User: The target is a DNA polymerase from Rhodopseudomonas, possibly just one domain of it: MTTVADMPLDTILARLRAQTDALRAAGVAKLFVFGSRARGDARPDSDLDVLVKMQPDYKLTWKTPLEIGSICEEATGISTQVTLHGDHLKPRFVERIADDLVEAI
The starting binder is a nanobody: ELQLVESGGGLVQAGGSLTVSCAASGFTSDDVTDHWSRQAPGKERELVATIDSAGSTKYADTVKGRFTISRDNAKNTLYLQMNSLKPEDTAMYYCARMEHDEALRFYWGQGTQVTVSG
Where do they meet?

Expert: All structures and binding outcomes here are computed, not measured. Residues are numbered sequentially along each chain, not by an antibody scheme.

The binder's CDR3 loop runs along a target strand, with L104 and F106 making backbone hydrogen bonds to target L84 and V82. Binder R105 and Y107 rest on that strand's T83 and Q81. Binder E102 and A103 reach target F93 in a helix, and E102 forms a salt bridge with target R96.

Elsewhere, binder H35 in CDR1 and framework residues S37, R45 and L47 surround target W62. Binder E44 pairs with target K63, and binder W108 lies against target L66.

User: The first round makes the substitution L104I in the binder's CDR3. What happens?

Expert: It is predicted to stabilize the complex. Isoleucine keeps the backbone hydrogen bond to target L84 and adds both packing and a backbone hydrogen bond with target H88. Its side chain branches closer to the backbone than leucine's, which may suit this extended stretch. The variant becomes the parent sequence, the best so far and the basis for the next comparison.

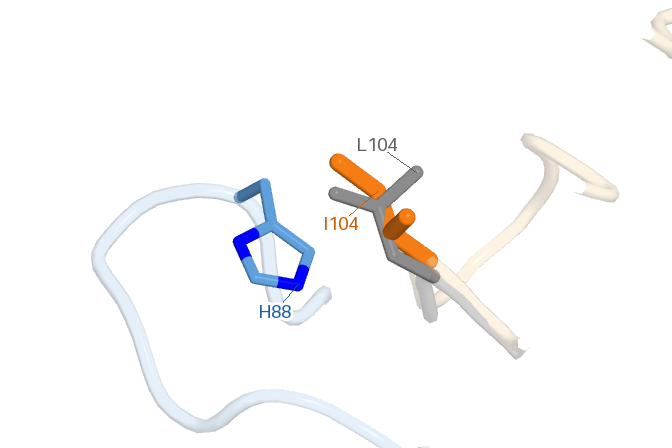
L104I, with the old side chain in gray, the new one in orange and target H88 in blue. In every panel, a dashed line is a polar contact in that particular model; the description keeps to bonds found in a majority of the models.

User: What about R105E, next door?

Expert: This substitution is predicted to be severely damaging. Arginine lies against target T83, whereas the glutamate variant cannot be placed reliably on the target. A negative charge may be unwelcome near target D49. The parent sequence keeps R105.

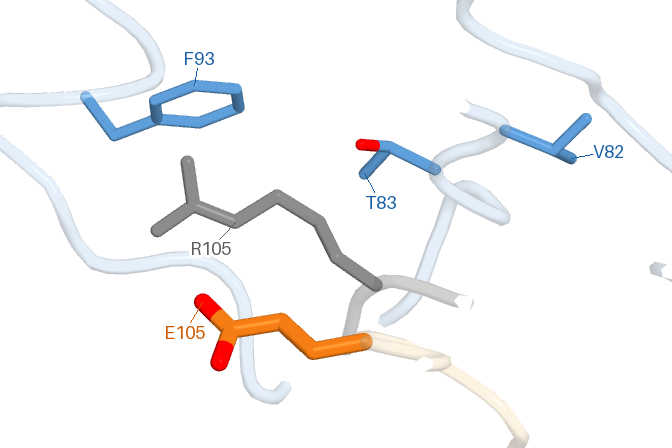
R105E beside target V82, T83 and F93.

User: How do D101I and I104P do together in CDR3?

Expert: The pair is predicted to destabilize the complex greatly and is dropped. In the parent sequence, D101 only grazes target K90, while I104 bonds to target L84 and H88. The variant has no dependable binding mode. Proline lacks an amide hydrogen and could disrupt the strand pairing, but this round cannot separate the two substitutions.

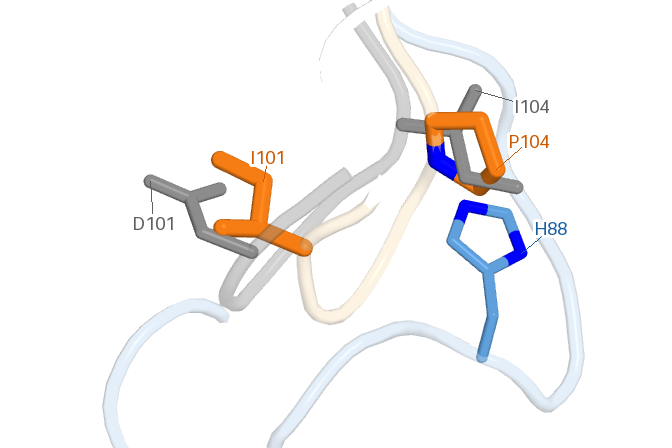
I104P and D101I laid onto the earlier design's pose, with target H88.

User: And I104S alone?

Expert: Serine is predicted to be highly damaging, so I104 stays. No convincing complex emerges to preserve the contacts with target L84 and H88. Serine could in principle make the same backbone bonds, which suggests that a sizeable hydrophobic side chain matters here too.

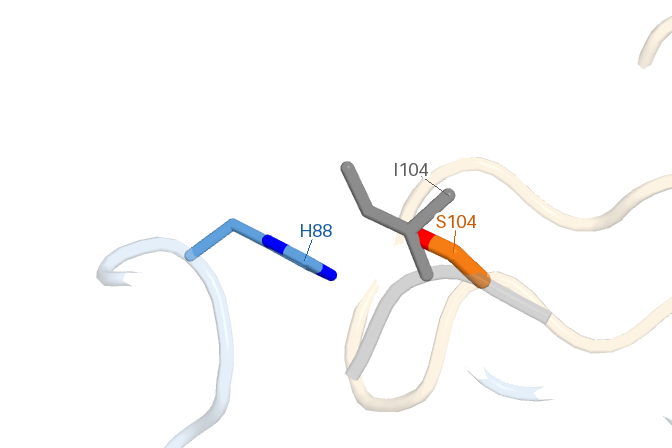
I104S next to target H88.

User: What does H35Y do in CDR1?

Expert: It is predicted to destabilize the complex, and H35 is retained. Both rings rest against target W62, but with tyrosine, binder W108 loses the contacts with target T80 and V82 that it has in the parent sequence. The larger ring may shift how the framework sits.

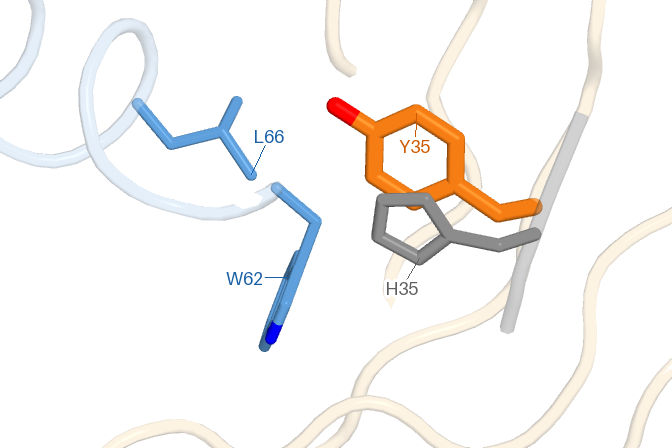
H35Y with target W62 and L66.

User: Suppose I104T is combined with Y107Q, both in CDR3.

Expert: Together they are predicted to be very damaging, and neither is carried forward. Binder I104 sits against target H88 and binder Y107 against target Q81, but the variant's placement is uncertain. Threonine keeps isoleucine's branching while being smaller and more polar, and glutamine removes an aromatic face. Either change, or both, could be responsible.

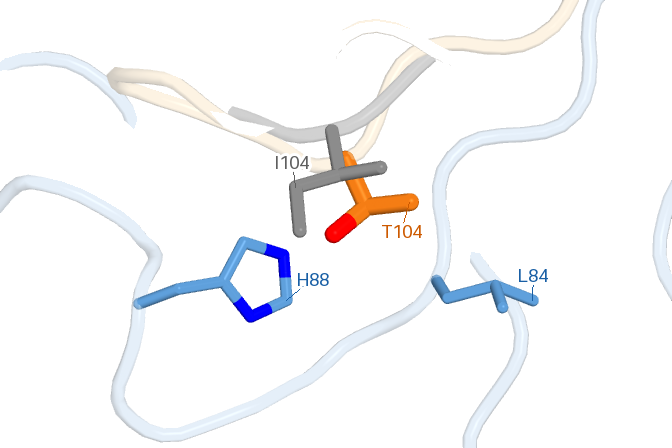
I104T near target L84 and H88.

User: How does E102I fare in the same loop?

Expert: It is predicted to destabilize the complex sharply, so E102 remains. The glutamate bonds backbone to backbone with target K90, leans on target K90 and F93, and forms a salt bridge with target R96. Isoleucine yields no trustworthy arrangement, plausibly because it offers these basic residues no opposite charge.

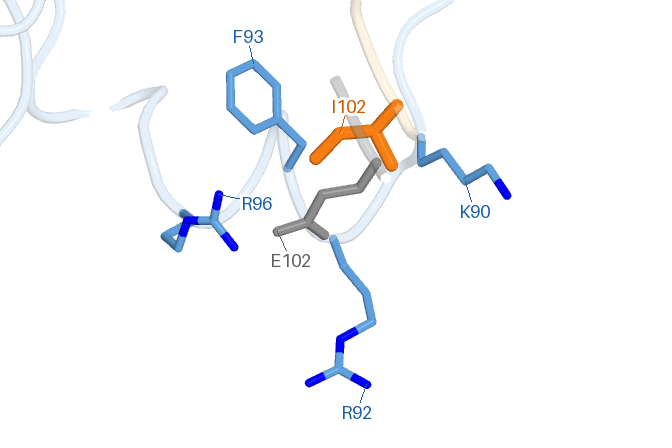
E102I among target K90, R92, F93 and R96.

User: And A103H, one position along?

Expert: Histidine there is predicted to be strongly damaging and is not kept. Alanine's methyl group touches target F93, while the histidine variant has no well-defined fit. The space may be too tight for a ring.

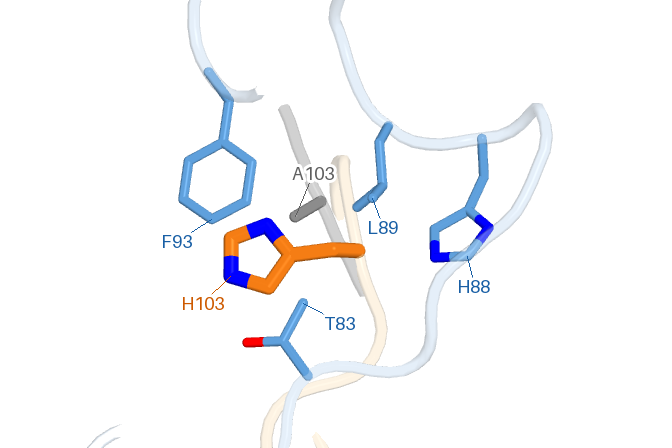
A103H with target T83, H88, L89 and F93.

User: What comes of R105G?

Expert: The substitution is predicted to destabilize the complex severely, leaving the parent sequence unchanged. Glycine has no side chain to replace arginine's contact with target T83, and the binder's position becomes unclear. Added flexibility in the middle of the paired stretch may also contribute.

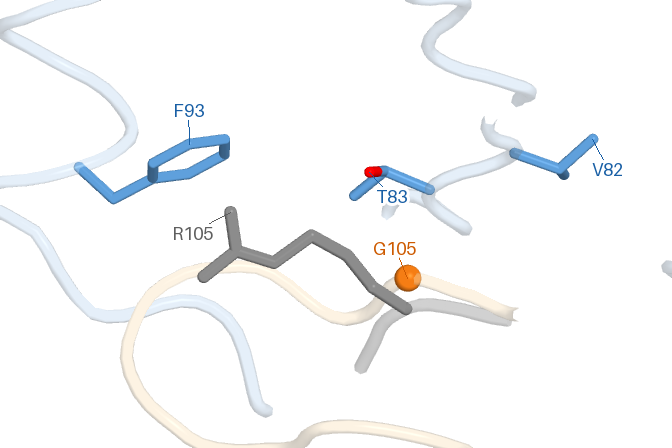
R105G alongside target V82, T83 and F93.

User: What about F106V, also in CDR3?

Expert: Valine is predicted to be highly damaging, and F106 stays. Phenylalanine nestles against target P65 and L84 while its backbone bonds to target V82. The variant gives no reliable complex, perhaps because valine is too short to cover that hydrophobic patch.

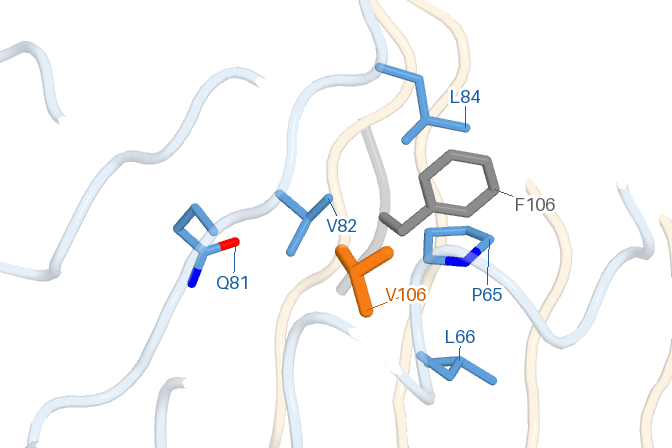
F106V amid target P65, L66, Q81, V82 and L84.

User: How does A103G turn out?

Expert: It is predicted to destabilize the complex greatly, so alanine is retained. Glycine removes the methyl that meets target F93, and no credible placement results. Taken with the histidine variant, this suggests that the position needs a side chain, but a small one.

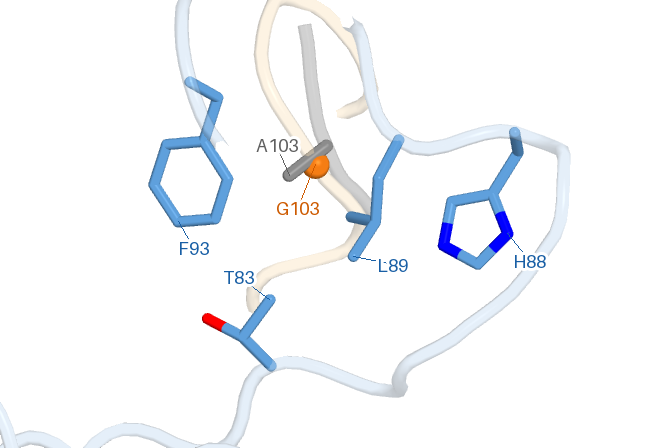
A103G near target T83, H88, L89 and F93.

User: The next round pairs M98E with D101W in CDR3. What is the outcome?

Expert: The pair is predicted to be advantageous, and both substitutions enter the parent sequence. Binder position 98 has no consistent target contact as either residue, and tryptophan at 101 only brushes target K90, as aspartate does. Elsewhere, binder R105 gains a salt bridge with target D49. The substituted residues' own contacts do not explain the gain. An effect on loop shape is possible, but neither can be credited alone.

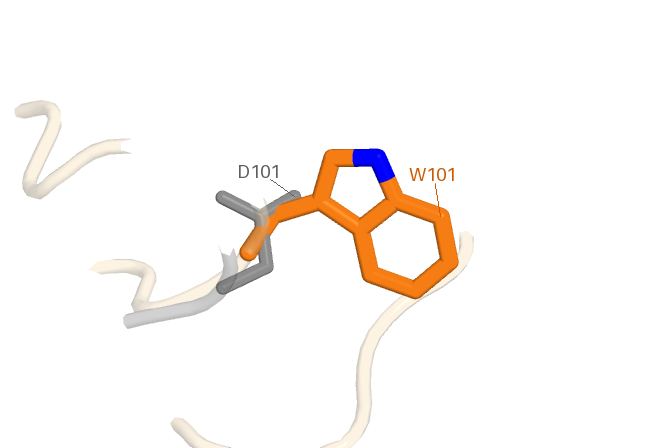
D101W, with no target residue close enough to be drawn.

User: What does R105T do on that background?

Expert: Threonine is predicted to stabilize the complex and is carried forward. It keeps arginine's hydrogen bond to target T83, while giving up the packing there and the salt bridge with target D49. Binder E102 gains contact with target R92, and binder I104 loses its backbone bond to target H88. Threonine favors extended backbones more than arginine, glutamate or glycine does, which may outweigh those losses.

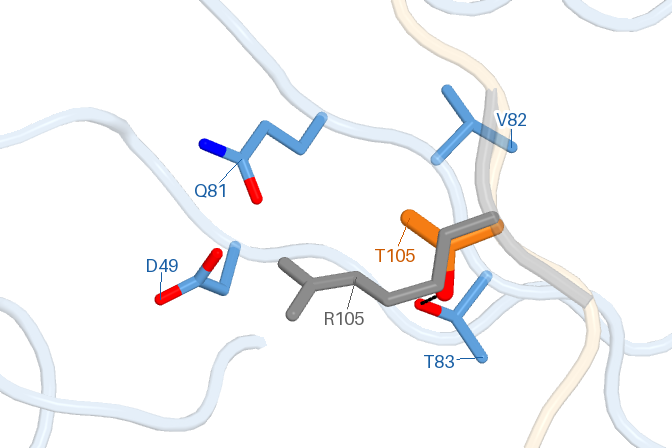
R105T with target D49, Q81, V82 and T83.

User: And F106L?

Expert: This one is predicted to be severely damaging, so the parent sequence keeps F106. Its ring covers target P65 and L84, whereas the leucine variant cannot be positioned with confidence. Hydrophobic character alone appears insufficient, and the ring's size and flat shape probably matter.

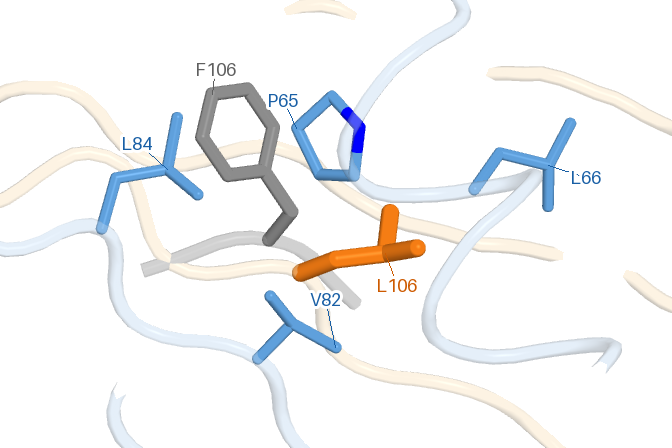
F106L beside target P65, L66, V82 and L84.

User: What if I104L restores the starting residue?

Expert: The reversal is predicted to destabilize the complex, and I104 stays. Leucine keeps the backbone bond to target L84 and the packing against target H88, and even adds packing with target L84. However, binder E102 loses its packing against target R92. The local contacts do not explain the result, though it agrees with the first round: isoleucine may hold the loop in a more suitable shape.

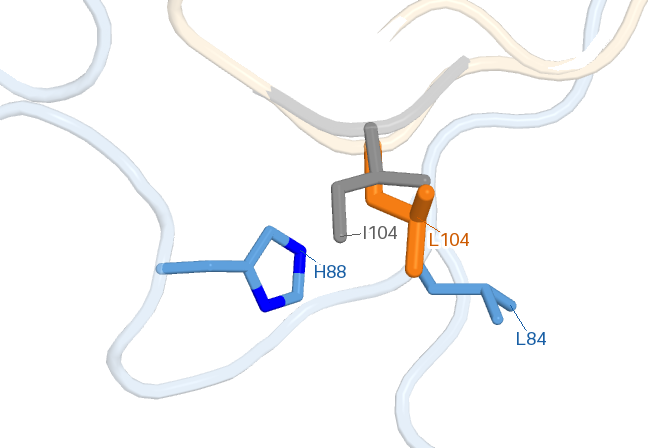
I104L next to target L84 and H88.

User: How does F106W compare?

Expert: Tryptophan is predicted to destabilize the complex strongly and is not adopted. Like phenylalanine, it contacts target P65 and L84 and bonds through its backbone to target V82. Yet binder I104 loses its backbone bond to target L84, suggesting that the larger ring pries the neighboring strand pairing apart.

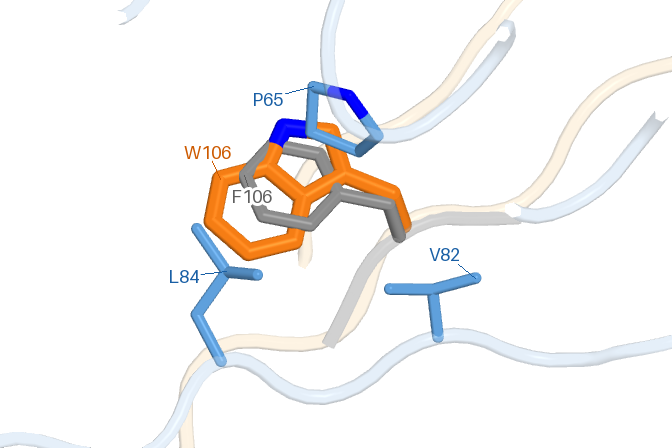
F106W against target P65, V82 and L84.

User: What about W101E together with A103Q?

Expert: The combination is predicted to be very damaging, and the parent sequence stands. Binder W101 only skims target K90 and R96, while binder A103 rests on target F93. The variant has no clear binding mode. Crowding by glutamine would fit the other results at 103, but a contribution from W101E cannot be excluded.

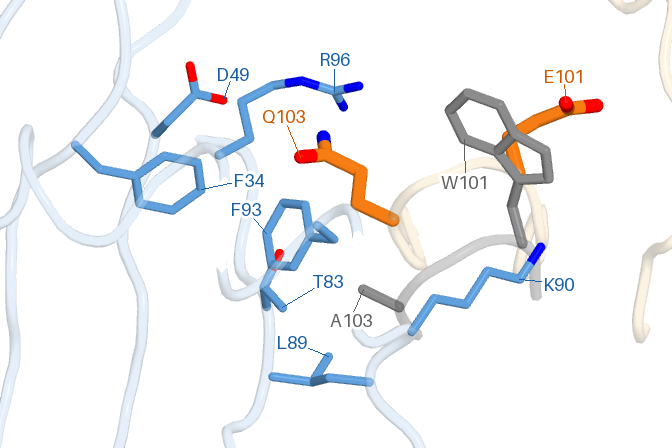
A103Q and W101E with target residues including T83, L89, K90, F93 and R96.

User: Which design is best overall?

Expert: It carries M98E, D101W, L104I and R105T: ELQLVESGGGLVQAGGSLTVSCAASGFTSDDVTDHWSRQAPGKERELVATIDSAGSTKYADTVKGRFTISRDNAKNTLYLQMNSLKPEDTAMYYCAREEHWEAITFYWGQGTQVTVSG

Relative to the start, these substitutions together are predicted to stabilize the complex greatly, although confidence in the modelled interface is moderate.

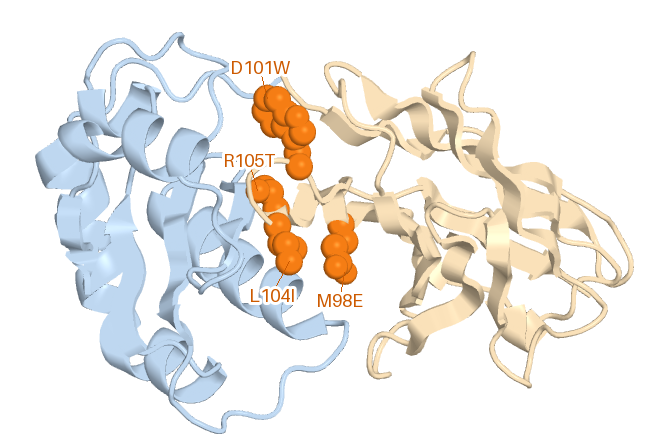
The whole final complex, with the target in pale blue, the binder in pale orange and side chains that differ from the start as orange spheres.

User: What does this target want from a binder?

Expert: The predictions favor a CDR3 that pairs its backbone with target V82, L84 and K90. Along the binder, they favor glutamate at 102 for salt bridges with target R92 and R96, a small alanine at 103 against target F93, and hydrophobic, beta-branched isoleucine at 104 against target H88. Threonine at 105 supplies a hydrogen bond to target T83, and phenylalanine at 106 fits target P65 and L84. Binder E98 and W101 are favored as a pair, despite little direct contact.

Around that core, the best design keeps binder Y107 on target Q81, binder W108 on target L66, G69, T80 and V82, and binder E44 paired with target K63. Binder H35, S37, R45 and L47 enclose target W62. Of these surrounding positions, only 35 is varied alone, and histidine is preferred to tyrosine.

The predictions argue against glycine at binder 103 or 105, bulk at 103, isoleucine in place of the charge at 102, serine at 104, glutamate at 105, and either an aliphatic side chain or a larger ring at 106.